Variants of a nanobody designed against ribosome maturation factor RimP

The target is ribosome maturation factor RimP from Planctomycetota: MKLRDDFLQELNAVLGQAKQQVCVSDGLRIVKCQVLQCDPLGAAVRDLVLETVELAAADIAKLETASKSLCGRVTYLLEPISPIEIDSTGCVVQMRSSPPHKDDNGLKYYELTLRQGGSVSLVRYEKQPGNSRLPVPATLTHEVLGRLVEDFSVAVDEVLSS

The starting nanobody, numbered sequentially like the target, is: EVQLLESGGGEVQPGGSLRLSCAASGFTFSLFFMSWYRQAPGKQREWVSTITYLGGTAYAESVKGRFTISRDNAKNTLYLQMSSLRAEDTAVYYCAAYKYSSEYDSDGNPIWYGYWGQGTLVTVKP

Computed backbone of the complex, before any changes:
Amino acid sequence: MKLRDDFLQELNAVLGQAKQQVCVSDGLRIVKCQVLQCDPLGAAVRDLVLETVELAAADIAKLETASKSLCGRVTYLLEPISPIEIDSTGCVVQMRSSPPHKDDNGLKYYELTLRQGGSVSLVRYEKQPGNSRLPVPATLTHEVLGRLVEDFSVAVDEVLSS
Amino acid sequence: EVQLLESGGGEVQPGGSLRLSCAASGFTFSLFFMSWYRQAPGKQREWVSTITYLGGTAYAESVKGRFTISRDNAKNTLYLQMSSLRAEDTAVYYCAAYKYSSEYDSDGNPIWYGYWGQGTLVTVKP
Repeated sequence: MKLRDDFLQELNAVLGQAKQQVCVSDGLRIVKCQVLQCDPLGAAVRDLVLETVELAAADIAKLETASKSLCGRVTYLLEPISPIEIDSTGCVVQMRSSPPHKDDNGLKYYELTLRQGGSVSLVRYEKQPGNSRLPVPATLTHEVLGRLVEDFSVAVDEVLSS
Repeated sequence: EVQLLESGGGEVQPGGSLRLSCAASGFTFSLFFMSWYRQAPGKQREWVSTITYLGGTAYAESVKGRFTISRDNAKNTLYLQMSSLRAEDTAVYYCAAYKYSSEYDSDGNPIWYGYWGQGTLVTVKP
């Protein structure tokens, strides 16, 4: 897939550099993320996002259907992903790691968001009891990042075909 | 204060042309997706066209080949050149701006900016 291949090419172009932004497009879809660190094995990233206007007319039922498919396809993260909330007013579907990962800094989990208007995004969060959650860097292999770009694109395709 | 001010609407004969403009202020125009939407009486608002901040363009199938979207980042202005107009193009046309900020609110949620104009009426006479 050209969007995935272009993203991986740009990711490789920032090897050994810190605090770079990667942004690629196929005309309608823009994939971007903030790359905090990148080496040949993986990258620490924030805010992996696919932006597209193709979701501008999508309704919540189409977003919900695509979210279930996306959760079924994204099997390669540390934790399985499940839908957790459907906000019909905001036209947003949230998907989250279940169960969350537990480490020395508390609970960590991925949250994916499918939003009318239109984006598909992944953010890693850390949560300690009594505190608001904080976005934290996601450390992922190049292969997993490329797979996320592909699966985000497929989720958009499924909204459009439903 | 964010403003999107559409202009250029009016009445036109079938086969005619109009150019819509949207003057933007109060945000960094060059970083936003800019779109045109339209809403005919009694119908849902529908997407017409978008131009990305990287210059990519897309069109609804119903307007391809007849409408051209463009932007002038120096003037903070979005345009829609409409030609070969048809009765079914009669609608209120809205300018919209959209950006993912990569910032987070106090609950840790990503912040999204979405702005709409007031609309400009295009009437294609029978």

Every structure and every effect on binding described here comes from computation, not from measurement.

Tyr104, in the nanobody's CDR3, hydrogen-bonds to the target's Asp47 and rests against that residue, Val123 and Pro135. Is the Y104R variant predicted to bind better than the starting design? No, it is predicted to be worse, and the starting design remains the parent, the design on which the next variant is built. The variant cannot be placed reliably on the target. Arginine could in principle pair with an aspartate, but a flexible, charged chain probably replaces a ring poorly against valine and proline.

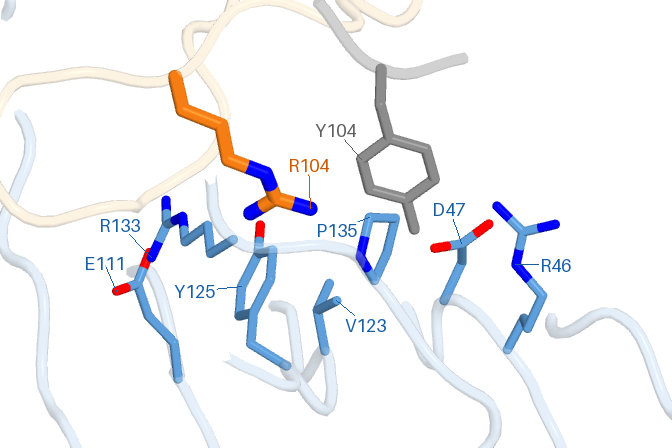
Y104R is overlaid on the parent's pose, with the old side chain gray, the new one orange, and target residues, including Asp47, Val123 and Pro135, blue. These views use one predicted model apiece and draw its polar contacts as dashes; the text counts only contacts that most of the models share.

Thr52, in CDR2, lies against the target's Ile30. Does predicted binding go down with T52S/Y104R, which trims this residue and again replaces Tyr104? Yes, it goes down, and the parent is kept. No dependable bound structure emerges. Since Y104R is unfavorable alone, the effect of removing the threonine's methyl group is unknown.

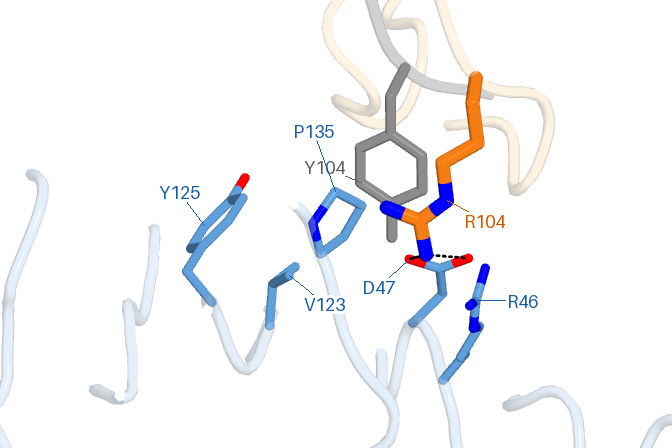
Y104R is shown with target residues Arg46, Asp47, Val123, Tyr125 and Pro135.

The binder's Tyr53 touches target Ile30 and hydrogen-bonds to Glu51, while its Tyr100 touches target Val49 and hydrogen-bonds to Asp47. How does Y53L/Y100D change predicted affinity? It probably lowers it. The new contacts are uncertain, but both substitutions remove a ring that donates a hydrogen bond to a carboxylate, and the new aspartate may also repel the target's Asp47. Either change could be responsible.

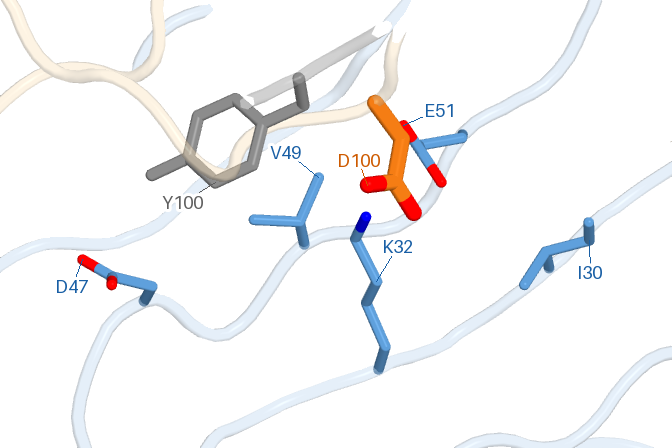
Y100D is overlaid on the parent's pose near target Lys32, Asp47, Val49 and Glu51.

Leu54 of CDR2 also leans on the target's Ile30, whereas Ser106 of CDR3 only grazes the target's Ser132. Is L54N/S106G predicted to be the better binder? No, it is predicted to be worse, and its position on the target is unresolved. A polar amide may suit isoleucine less well than leucine does, and glycine may loosen CDR3, but the pair does not separate these possibilities.

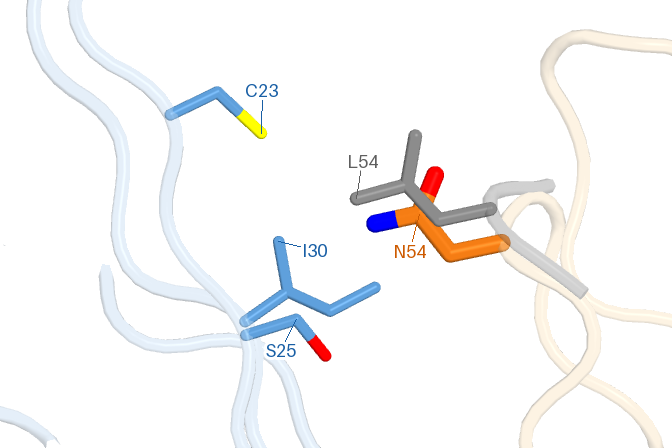
L54N is shown with target Cys23, Ser25 and Ile30.

Leu31, in CDR1, has no consistent contact with the target. After L31D/Y104F, which also removes the hydroxyl that binder Tyr104 offers to target Asp47, does predicted binding fall? Yes, it falls. There is no trustworthy model of this complex. The missing hydrogen bond is a plausible cause, but so is the new charge in CDR1, so the result does not establish that the hydroxyl is essential.

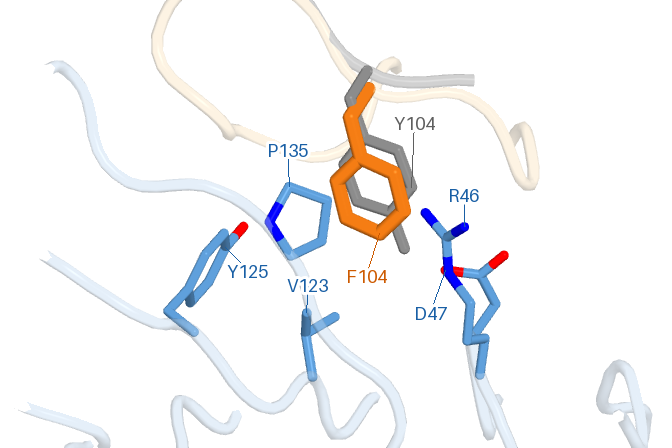
Y104F is shown among target residues including Asp47, Val123 and Pro135.

Phe33, in CDR1, spreads across the target's Ile30, Glu51, Thr52 and Val53. What does F33L/Y104L, which also replaces the tyrosine beside target Asp47, Val123 and Pro135, do to affinity? It is expected to lower it. The variant finds no convincing pose. Leucine keeps both positions hydrophobic, which suggests that at least one needs something more, such as a broad ring or the tyrosine's hydroxyl.

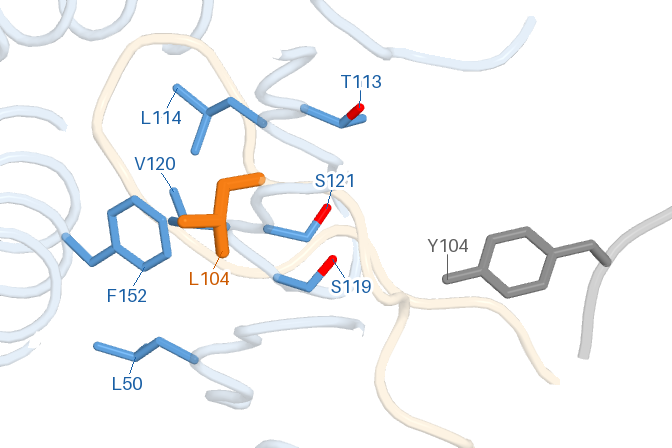
Y104L is overlaid on the parent's pose, with target residues including Thr113, Ser119 and Ser121.

Is Y53V, which changes only the binder tyrosine that meets target Ile30 and Glu51, predicted to improve on the parent? No, it is predicted to bind less well, with no reliable geometry to inspect. Valine is short and its side chain cannot donate a hydrogen bond, so it probably gives up the link to the glutamate along with some packing.

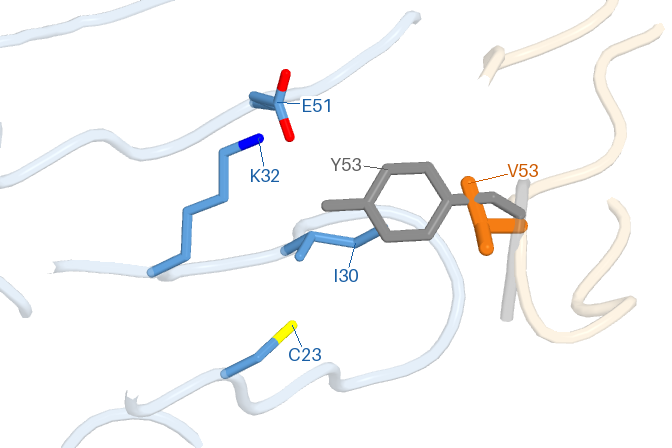
Y53V is overlaid on the parent's pose beside target Cys23, Ile30, Lys32 and Glu51.

L54G removes the binder's leucine side chain from its place against target Ile30. Does modelled binding weaken? Yes, it weakens, and the bound arrangement becomes uncertain. This single substitution shows that the position matters in its own right. Lost hydrophobic contact would fit both this result and the earlier variant containing L54N, although glycine may also make CDR2 too mobile.

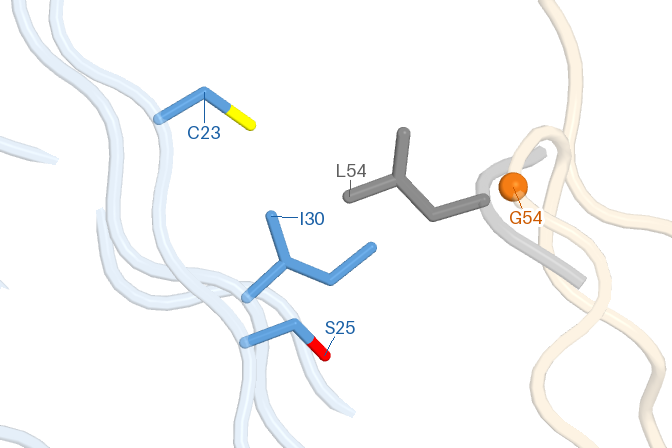
L54G is overlaid on the parent's pose near target Cys23, Ser25 and Ile30.

The binder's Ala58 just brushes target Leu28, and its Gly108 makes a backbone hydrogen bond to target Tyr125. How does A58E/G108F change computed affinity? It probably reduces it. No clear pose is available to explain why. A charge at position 58 may be unwelcome, or a bulky ring at 108 may disturb a turn that depends on glycine.

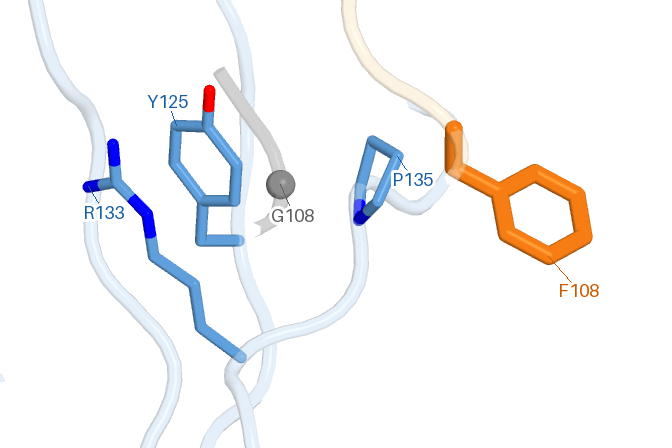
G108F is overlaid on the parent's pose beside target Tyr125, Arg133 and Pro135.

Y53L puts a longer aliphatic side chain than valine where the binder's tyrosine meets target Ile30 and Glu51. Is this variant predicted to be better than the parent? No, it is predicted to be worse, and its contacts cannot be assigned. With valine and leucine both falling short, hydrophobicity alone seems insufficient. The ring, its hydrogen bond to the glutamate, or both probably matter.

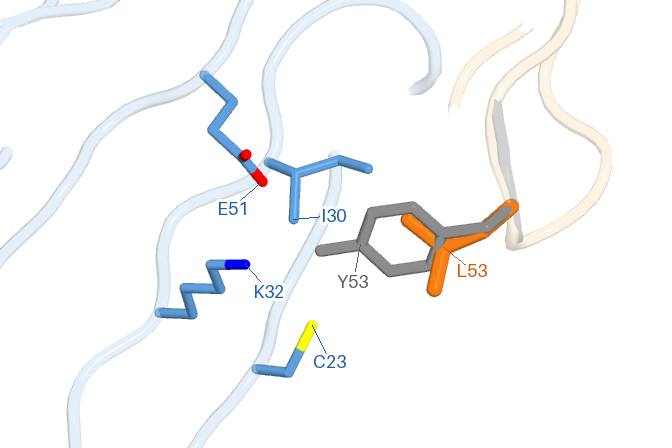
Y53L is overlaid on the parent's pose with target Ile30, Lys32 and Glu51.

Trp112, in CDR3, lies against the target's Arg115. Does predicted binding drop after W112Y? No, it rises instead, and this variant becomes the parent. Tyr112 rests against the same arginine, so the contacts do not explain the gain. Both aromatic side chains can interact favorably with a guanidinium group, and the smaller one may simply fit more easily.

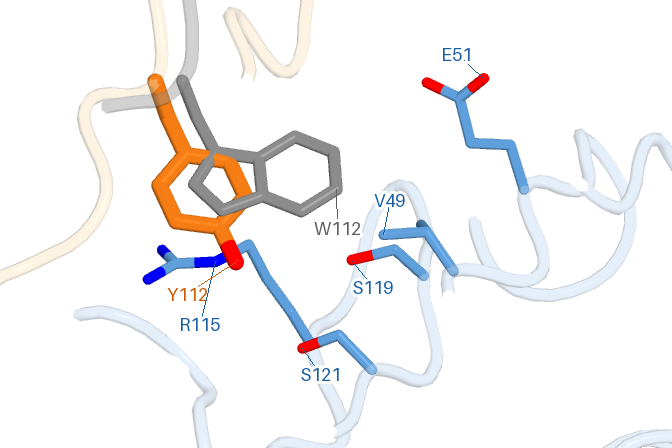
W112Y is shown with target residues including Arg115, Ser119 and Ser121.

In this parent, Gly108 bonds through its backbone to target Tyr125, and Tyr112 touches target Arg115. How does G108L/Y112F affect affinity? It is predicted to lower it, so neither substitution is kept. Leu108 retains the backbone bond and adds packing and another backbone bond with target Arg133, while Phe112 touches target Arg115 and Ser119. Binder Tyr100 also reaches target Ser121, and the backbone of binder Asp107 bonds to Arg133. However, binder Tyr104 no longer packs against target Asp47 and Val123. That loss may outweigh the additions, though it cannot be traced to one substitution.

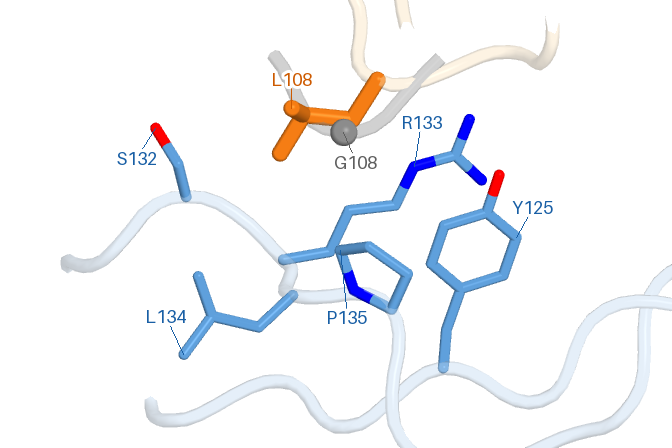
G108L is shown with target residues including Tyr125, Arg133 and Pro135.

Asp107, in CDR3, makes only glancing contact with the target's Ser132 and Arg133. Is D107S predicted to be the better binder? No, it is predicted to be comparable, and the parent stays. Serine is just as peripheral, which suggests that the charge contributes little. Elsewhere, binder Tyr104 loses its hydrogen bond and packing with target Asp47, while binder Ser102 gains a hydrogen bond to that aspartate, perhaps in compensation.

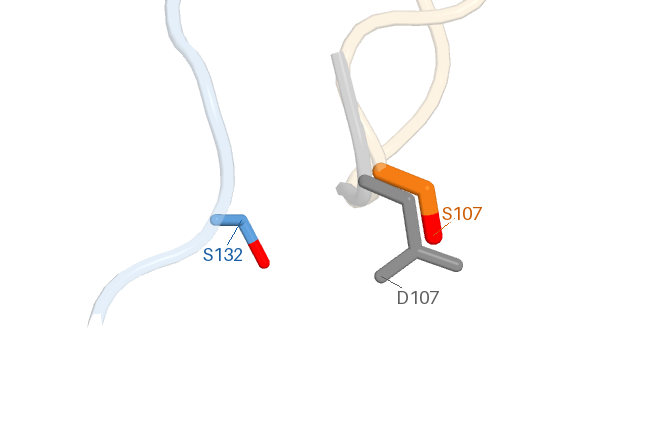
D107S is shown beside target Ser132.

Y104Q puts an amide in place of the binder ring that contacts target Asp47, Val123 and Pro135. Does predicted binding go down? Yes, it goes down sharply, leaving no credible pose. Glutamine, like arginine, can donate hydrogen bonds, so that ability alone appears insufficient. Tyrosine probably suits this site because it presents its donor on a rigid ring that also covers nonpolar surface.

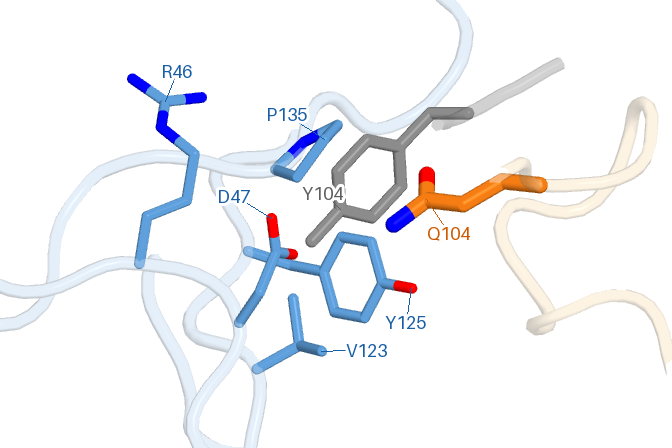
Y104Q is shown with target Arg46, Asp47, Val123, Tyr125 and Pro135.

In the parent's CDR2, Thr57 skims target Leu28, and Ala58 now sits against target Val53. How does T57A/A58L change predicted affinity? It probably raises it, and both substitutions join W112Y in the new parent. Ala57 still hardly reaches Leu28, but Leu58 covers the target's Glu54 as well as Val53, and binder Tyr100 gains contact with target Ser121. Fuller packing by the leucine is a reasonable explanation, although neither substitution is tested alone.

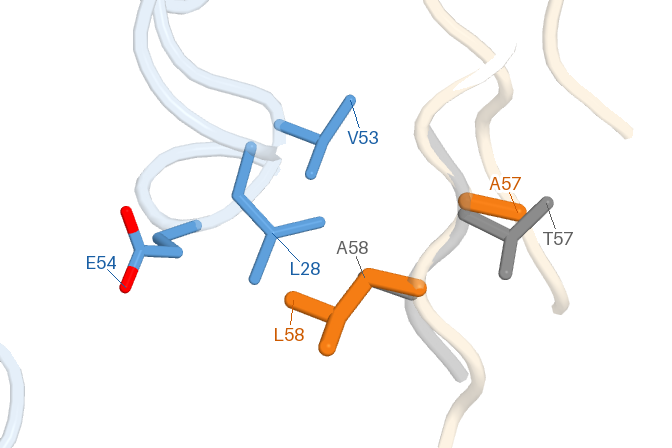
T57A/A58L is shown with target Leu28, Val53 and Glu54.

The binder's Leu58 rests on target Val53 and Glu54, and its Tyr98 now touches target Arg115 and Gly117 and hydrogen-bonds to Ser119. Is L58Y/Y98Q predicted to bind better? No, it is predicted to be far worse, and the parent is retained. The complex cannot be modelled with confidence. Tyrosine may be too large at 58, or glutamine at 98 may lack the flat face needed against the target's glycine loop.

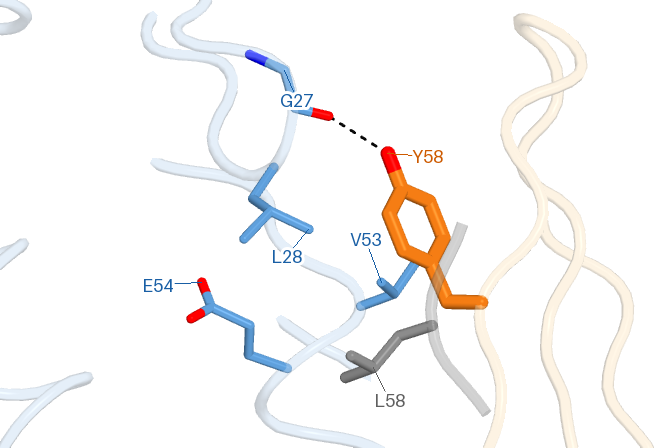
L58Y is shown with target Gly27, Leu28, Val53 and Glu54.

The binder's Thr52 contacts the target's Ile30. After T52N, does predicted binding decline? No, it rises greatly, and the substitution is kept. Asn52 preserves the contact with Ile30, adds one with target Val53, and hydrogen-bonds to the backbone of target Gly27. Its amide extends farther than threonine's hydroxyl, which probably lets it secure that loop without sacrificing packing.

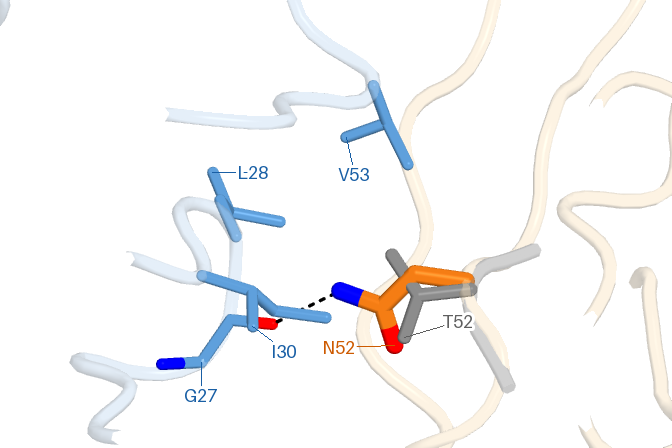
T52N is shown with target Gly27, Leu28, Ile30 and Val53.

The best design overall is T52N/T57A/A58L/W112Y, which has a confidently modelled interface and is predicted to bind far better than the start: EVQLLESGGGEVQPGGSLRLSCAASGFTFSLFFMSWYRQAPGKQREWVSTINYLGGALYAESVKGRFTISRDNAKNTLYLQMSSLRAEDTAVYYCAAYKYSSEYDSDGNPIYYGYWGQGTLVTVKP

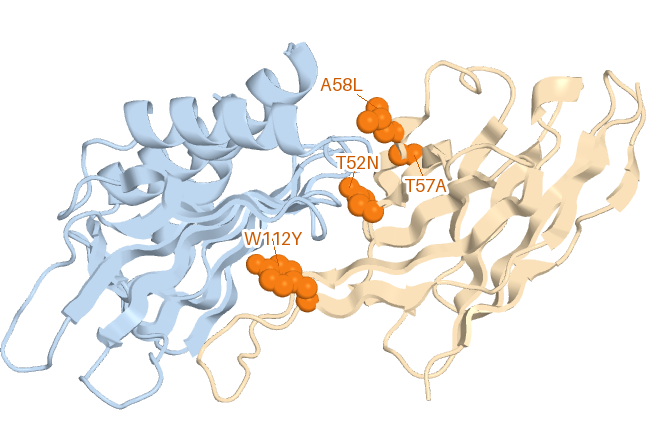
The final complex shows the target in pale blue and the binder in pale orange, with side chains that differ from the start as orange spheres.

The predictions favor a binder that covers the target's Ile30 and Val53 with hydrophobic side chains and places hydrogen bonds around them. In the nanobody, Phe33, Leu54 and Leu58 supply much of that cover, with Leu58 favored in the company of Ala57. Asn52 reaches the backbone of target Gly27, and Tyr53 bonds to target Glu51. Binder Thr50 also meets Val53, and framework Trp47 lies against target Ala56 and Ala57, though neither is varied.

In CDR3, the favored design relies on tyrosines: Tyr98 at target Gly117, Gly118 and Ser119, Tyr100 at target Asp47, Val49 and Ser121, Tyr104 at target Asp47, Val123 and Pro135, and Tyr112, in preference to tryptophan, at target Arg115. Binder Ser106, Gly108 and Asn109 add hydrogen bonds to target Ser132, Tyr125 and Arg133 respectively, while position 107 accepts either aspartate or serine.

The predictions argue most directly against aliphatic replacements for binder Tyr53, glycine at 54, and flexible polar or charged side chains at 104. Bulky residues at 108 and loss of the rings at 33, 98 or 100 also look unfavorable, but only on the evidence of paired substitutions. Extra contacts at the edge of the site appear to be a poor trade when the packing of Tyr104 suffers.